# Shaping a minibinder against a bacterial phosphatase domain

The target was a bacterial protein annotated as containing a tyrosine-specific protein phosphatase domain, and the sequence used may cover only part of it.

Target sequence: MFRQIALVTGGLYLHSMPGRFESWQEFQNNCAKYNIDRILCLTSMLEIAAKSPEYASAIELQKLSCGIDIYPIQDFSSPEDQQHFSSTLQLCAERLQRGESLLIPCAAGIGRTGSSAICLLLKLGYPLAEASDMVTAAGSGPETSGQKSFIASYAQRPNAE

The binder was a helical minibinder of 90 residues.

Starting sequence: QRSALFKGMTEDEKLKMFFMRLYDFISFNDGKGGSELLKIFSSFISKDDLDKGKYDVEDLKKFMKSKDFKDFAKKDEKIEIIKKQFDKVF

Predicted structure:
Amino acid sequence: MFRQIALVTGGLYLHSMPGRFESWQEFQNNCAKYNIDRILCLTSMLEIAAKSPEYASAIELQKLSCGIDIYPIQDFSSPEDQQHFSSTLQLCAERLQRGESLLIPCAAGIGRTGSSAICLLLKLGYPLAEASDMVTAAGSGPETSGQKSFIASYAQRPNAE
Amino acid sequence: QRSALFKGMTEDEKLKMFFMRLYDFISFNDGKGGSELLKIFSSFISKDDLDKGKYDVEDLKKFMKSKDFKDFAKKDEKIEIIKKQFDKVF
């Protein structure tokens, strides 16, 4: 089941790797049920191929029912290029503000998914404490000191002019 | 415990999720840490059975609670995180 973070505009959903703890048909049914317009995929194609061959195949053959943006983060880690990550999240925020629904999966749907979701909520204008509470209530959040430090550092960034 | 994450999951499904995170460490993270964890793990489940997914829930619990795994988890931050999450559930 996709775990929703309630927004004023758009839909934000957190999940484990598509097709890994569910059948591929169940994943596709949920994408239709929740009207998913786009996936922000936080795993490399190498990790996907190892963990969910049907998901890897769907990406490679362009058979997903929605768009996908791939921003790979190593497991238990945080983004290496903060500027590129921030630009990626800015595009995601703009889609949400237009009323689109976004799914953010990683492998487990906890650490990388949770850290990225908090940073996206910061882009949407939520204070850090509120963003953290919203993501924690949905069952995700940073797992390592490095992920926690990245979020704190990211929260100090001024928004793009 | 993250109740929203585990909503609707059986005990067996939760155990499988924790085991698959460890299996990912063994299989995907192929450094010396993965090899050491595989060596410890193979005293509970053969490599052939591991690759075929032939294991049962009680073997997973025994492994997660074993001295060798606990000692390994103290040496690896990623595995310690998974073990602490497991201990909060089981």
């Amino acid at each position: 089941m996709f775990r929703q973070i309630a927004l004023v505009t758009g839909g934000l959903y957190l999940h484990s790797m598509p097709g890994r703890f569910e059948s591929w048909q169940e994943f596709q049914n949920n994408c239709a049920k929740y009207n998913i317009d786009r996936i922000l995929c936080l795993t490399s194609m190498l990790e996907i191929a190892a963990k969910s061959p049907e998901y890897a195949s769907a990406i490679e053959l362009q058979k997903l029912s929605c768009g996908i943006d791939i921003y790979p983060i190593q497991d238990f880690s945080s983004p290496e290029d903060q500027q590129h990550f921030s630009s990626t999240l800015q595009l995601c925020a703009e889609r949400l503000q237009r009323g689109e629904s976004l799914l953010i999966p990683c492998a487990a749907g906890i650490g990388r998914t949770g850290s990225s979701a908090i940073c996206l909520l910061l882009k949407l204008g939520y204070p850090l404490a509120e963003a953290s509470d919203m993501v924690t209530a949905a069952g995700s959040g940073p797992e390592t000191s490095g992920q926690k430090s990245f979020i704190a550092s990211y929260a100090q960034r001024p928004n793009a002019e | 415990q993250r109740s929203a994450l585990f909503k609707g999951m059986t005990e067996d499904e939760k155990l499988k999720m924790f085991f698959m995170r460890l299996y990912d460490f063994i299989s995907f993270n192929d450094g010396k840490g993965g090899s050491e964890l595989l060596k410890i793990f193979s005293s509970f489940i053969s490599k052939d059975d591991l690759d075929k997914g032939k294991y049962d829930v009680e073997d997973l619990k025994k492994f997660m609670k074993s001295k060798d795994f606990k000692d390994f988890a103290k040496k690896d931050e990623k595995i310690e995180i998974i073990k602490k999450q497991f201990d909060k559930v089981f």

The site spanned several target loops and neighbouring helices. It offered hydrophobic side chains (F21, F76 and I110), small residues (A50, A108 and G139) and charges of both signs (R20, K51 and E143). Every structure and binding outcome described here came from computation, not from experiment.

Each round made one or more substitutions in the parent, meaning the best design up to that point. Substitutions always refer to the binder.

## Helix 2, helix 7 and positions outside the interface

In round 1, M17I/S46D/D51K was computed to be positive for binding relative to the starting design. Binder I17, in helix 2, lay against target F21 as the methionine had, while positions 46 and 51 made no lasting target contact before or after. Binder K16 also reached target F21, and binder F6 gained a hydrogen bond between its backbone and that of target G139. The less flexible isoleucine may have settled the helix against the aromatic ring, but no single substitution could be credited. All three were carried forward.

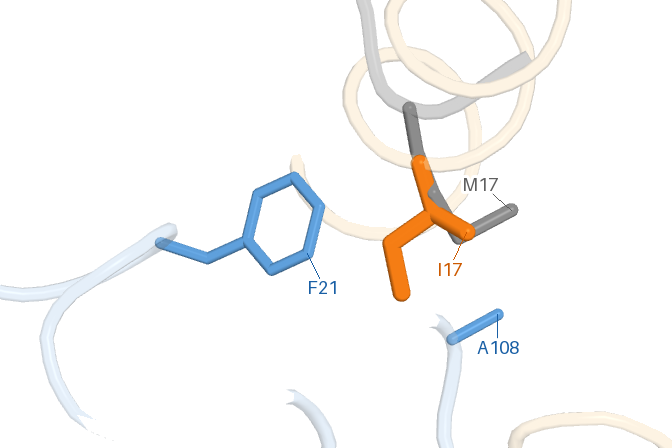
M17I near target F21 and A108, with the old side chain in gray, the new one in orange and target residues in blue. In every panel, a dashed line is a polar contact in that particular model; the discussion ignores those that don't recur across predictions.

In the D46N/V57Q/I81V variant of round 2, the predicted interaction with the target was weakened, and the parent stayed. Positions 46 and 57 remained out of steady contact. In helix 7, binder I81 had rested on target F76, whereas valine only grazed target F76 and E143. Valine is one carbon smaller, so lost packing was a plausible cause.

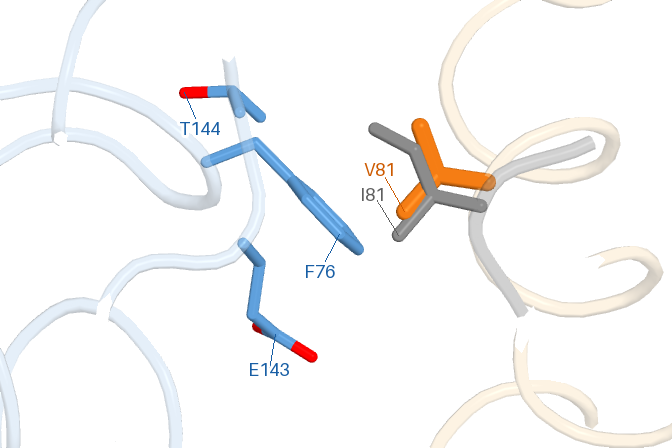
I81V with target F76, E143 and T144.

Round 3, N29L/I81V, was predicted to reduce affinity greatly and was set aside. Loop position 29 had no steady contact in either form, and V81 now sat against target E143 instead of F76. The binder shifted, losing the hold of F6 on target I110 and G139 and of F28 on target A50. Binder R21 gained a salt bridge to target D75 but also approached the like charge of target R112. Both variants containing I81V fared badly, although neither tested it alone.

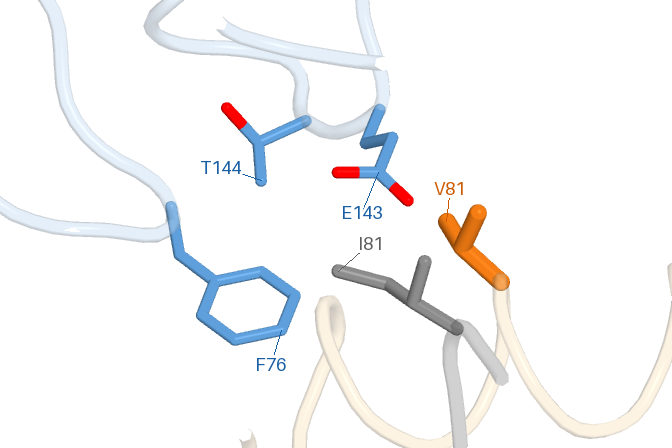
I81V, here made alongside N29L, with target F76, E143 and T144.

## Helix 1 and the face of helix 2

For round 4, the computed effect of L5N/R21D/K78I was strongly negative for binding, so the parent was kept. Binder L5, in helix 1, had covered target I110. In the shifted pose, asparagine instead met target F21 and hydrogen-bonded to the backbone of target A108. Binder R21 had lain along target F76 and A108 and paired with E143, whereas aspartate paired with target R20. Position 78 still touched target F76. Reversing a charge may have drawn helix 2 toward a different partner, though the other substitutions could have contributed.

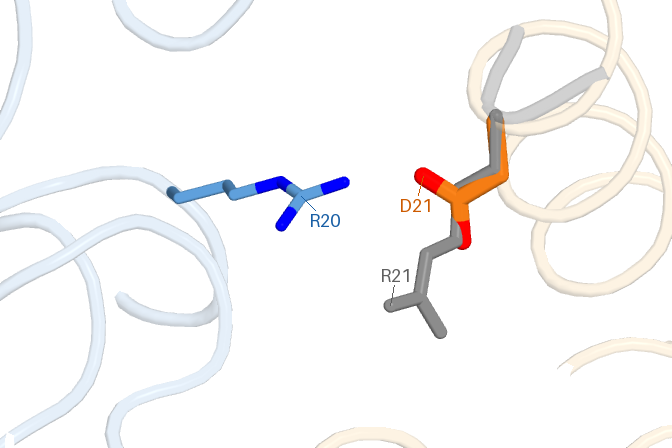
R21D and target R20, with the old binder laid onto the new pose.

With L5V/D24N in round 5, the modelled interaction was greatly weakened, and the pair was dropped. The variant could not be placed on the target with confidence, so its contacts were unknown. In the parent, L5 had met target I110, and D24 had formed salt bridges with target R20 and K51. Asparagine resembles aspartate in shape but lacks its charge, and valine has less reach than leucine, so either could have undermined docking.

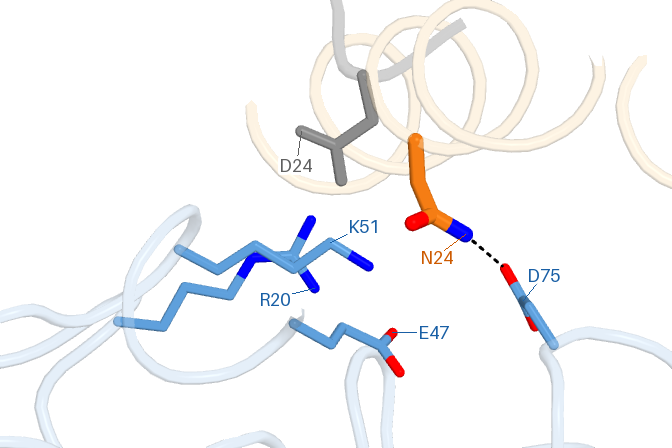
D24N with target R20, E47, K51 and D75.

A4S/M20E, in round 6, was expected to reduce affinity sharply and was not kept. Binder position 4 only brushed the target in either form. Glutamate at position 20 still lay on target F21, but the binder moved, its K16 and I17 left that ring, and its F6 lost the hydrogen bond to target G139. A carboxylate is costly to withdraw from water, and probably suited the aromatic surface less well than methionine did.

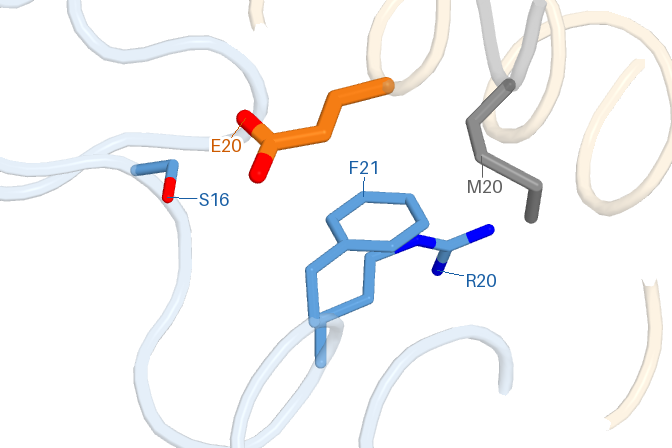
M20E with target S16, R20 and F21.

In round 7, F6H/K16R was computed to be strongly negative for binding, leaving the parent unchanged. Binder F6 had touched target I110 and bonded to the backbone of G139, while the more polar histidine merely skimmed G139. Binder R16 kept the contact with target F21 and added a hydrogen bond to its backbone. The lost contacts pointed toward position 6, but the two effects were not separated.

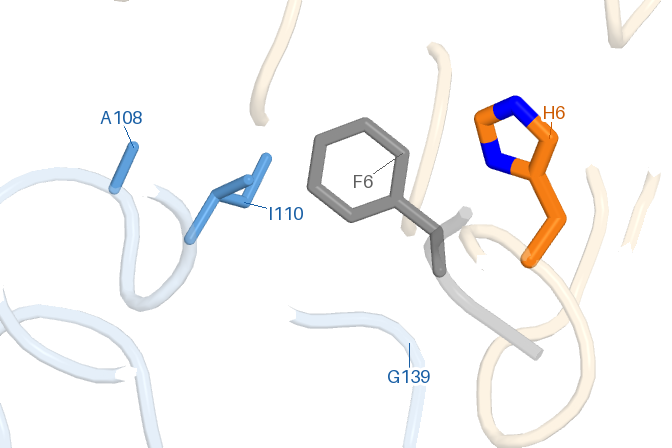
F6H with target A108, I110 and G139.

In the K16E variant of round 8, the predicted interaction was weakened, so lysine was retained. Glutamate still leaned on target F21, and binder L5 even gained target S140 and G141, so the contacts did not explain the decline. One possibility was that an aromatic ring prefers a positive neighbour to a negative one.

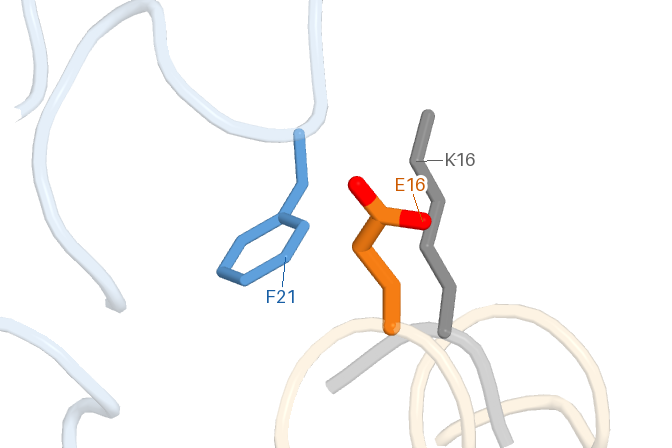
K16E beside target F21.

Round 9, L5F, was predicted to enhance affinity, and the variant became the parent. Leucine had rested on target I110, whereas phenylalanine spread across target R3, A108, I110 and G139. The broad ring probably fitted the surface left open by small alanine and glycine residues. In helix 7, binder E77 gained packing with target T144 and a hydrogen bond to the backbone of S145. Meanwhile binder I82 left target F76, and binder F6 gave up target I110 and G139, so those contacts were evidently replaceable.

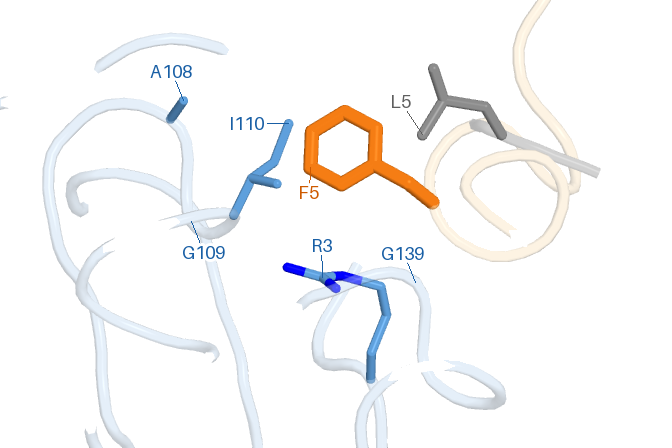
L5F with target R3, A108, G109, I110 and G139, the old binder laid onto the new pose.

## Helix 3, behind the contact surface

The computed effect of F41L in round 10 was roughly flat for binding, and the parent kept F41. Neither side chain engaged the target steadily, and exchanging one hydrophobic residue for another there appeared to matter little.

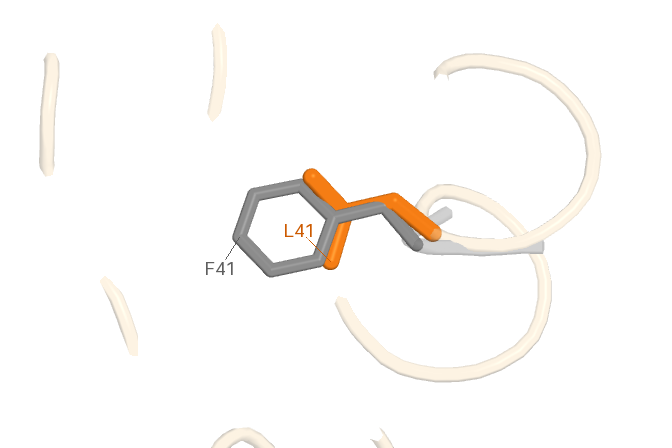
F41L, with no target residue close enough to draw.

## Around target I110, F76 and K51

In the R2L/K78R variant of round 11, the modelled interaction was strengthened, and both substitutions were carried forward. Binder R2 had made no lasting contact, but leucine joined F5 on target I110. Binder R78 lay against target F76 as lysine had, and binder I82 returned to that ring. Either the added hydrophobic cover or the flat guanidinium group of arginine could have helped.

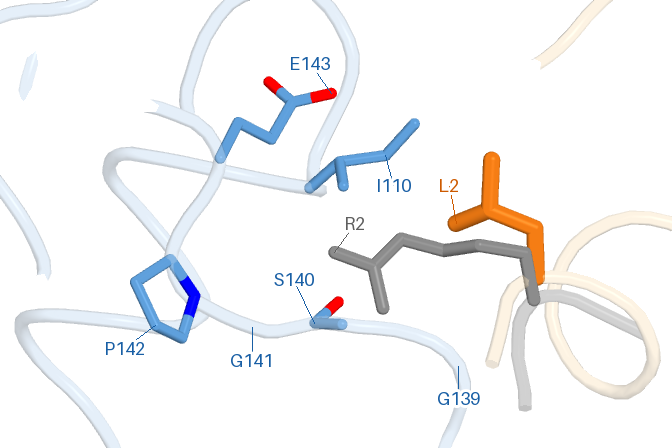
R2L with target I110 and the stretch from G139 to E143.

F28Y/R78G, in round 12, was predicted to reduce affinity severely and was discarded. Binder F28, in helix 2, had spanned target E47, A50 and K51, and tyrosine kept only A50 and K51. Glycine at position 78 scarcely reached target F76, and binder L2 left target I110. Glycine both removes a side chain and tends to destabilize helices, making it a likely contributor, although the tyrosine hydroxyl may also have fitted poorly.

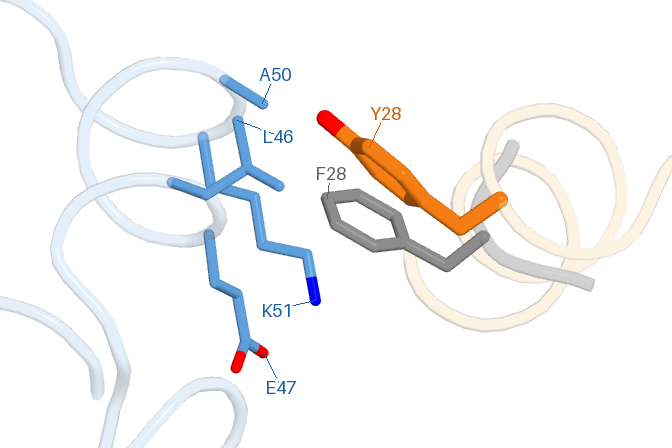
F28Y with target L46, E47, A50 and K51.

In round 13, R21N alone was computed to be strongly negative for binding, so arginine stayed. It had done two jobs, packing along target F76 and A108 and forming a salt bridge with E143. The short, neutral asparagine did neither and hydrogen-bonded to target R20 instead. Despite some new contacts elsewhere, binder L2, E77 and I82 also lost interactions. Together with round 4, this suggested that position 21 needed length, positive charge or both.

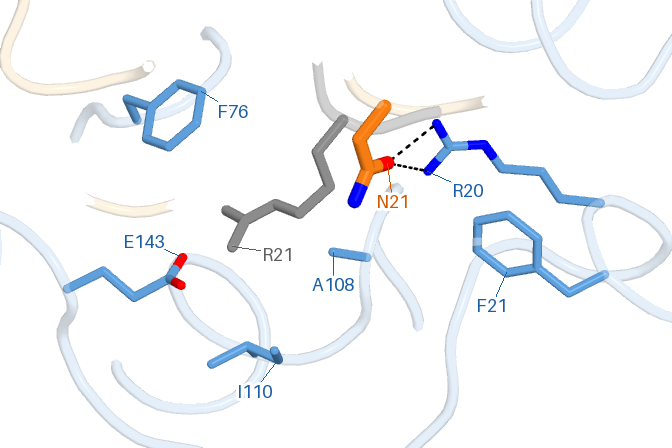
R21N with target R20, F21, F76, A108, I110 and E143.

## Helix 4 and the patch at target F21

With K47L in round 14, the predicted interaction was weakened, and the parent stood. Position 47, in helix 4, had no steady target contact in either form. Binder L2 left target I110, while binder Q1 reached target G139 and S140 and binder M20 reached target R20. The effect was presumably indirect, and the contacts did not reveal its route.

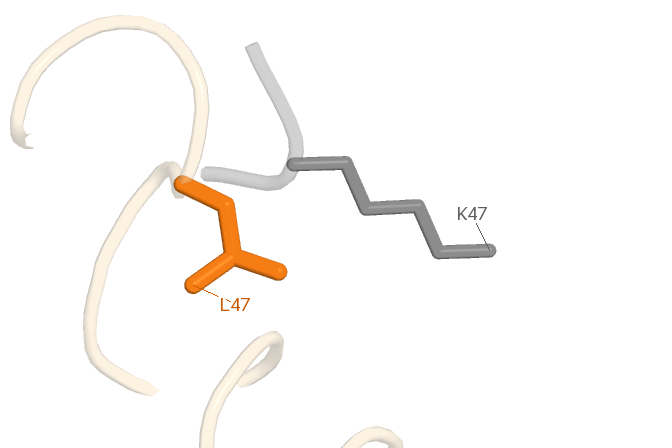
K47L, with no target residue near enough to show.

Round 15, M20N/N29L/R78K, was expected to reduce affinity greatly and was not adopted. Binder N20 and K78 still met target F21 and F76 respectively, and position 29 stayed out of steady contact. Binder F5 and F25 gained packing, but F28 lost target A50 and K51, and L2 lost target I110. As in round 6, a polar residue had replaced M20. As in round 3, N29L coincided with lost packing by its neighbour F28. Either could have mattered, as could the return to lysine.

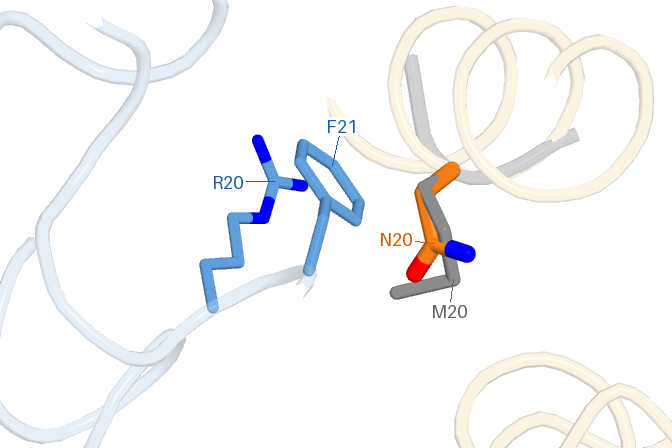
M20N with target R20 and F21.

## What the target wanted

The best design overall came from round 11. It carried R2L/L5F/M17I/S46D/D51K/K78R and was predicted to bind far better than the starting design.

Final sequence: QLSAFFKGMTEDEKLKIFFMRLYDFISFNDGKGGSELLKIFSSFIDKDDLKKGKYDVEDLKKFMKSKDFKDFAKKDERIEIIKKQFDKVF

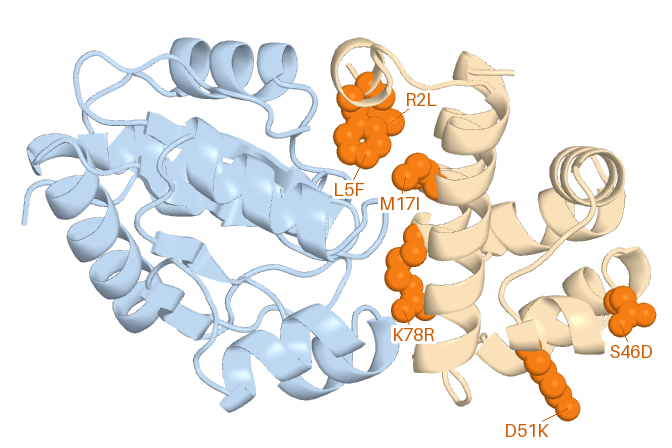
The whole final complex, with the target in pale blue, the binder in pale orange and side chains that differ from the start as orange spheres.

The predictions favored nonpolar cover over the target's hydrophobic loop residues. Binder L2 and F5 covered target I110, with the aromatic ring at position 5 the only gain shown by a lone substitution. Binder I17, M20 and the long side chain of K16 gathered around target F21, while binder R78 and I82 met target F76. The ring of binder F28 lay along target E47, A50 and K51.

They also favored matched charges: a long, positive arginine at binder position 21 for target E143 and, on less direct evidence, an acidic residue at position 24 for target R20 and K51. Helix 7 completed the interface, with binder I81 against target E143 and T144, and binder E77 and Q85 hydrogen-bonding to target S145 and E143 respectively.

The clearest things to avoid in these predictions were a short, neutral residue at binder position 21, a negative charge at 16 and leucine at 47, despite its lack of steady target contact. Polar replacements at 5, 6 or 20, smaller residues at 5, 78 or 81, a neutral residue at 24, tyrosine at 28 and leucine at 29 were also disfavored, but only in combinations that left their individual costs uncertain.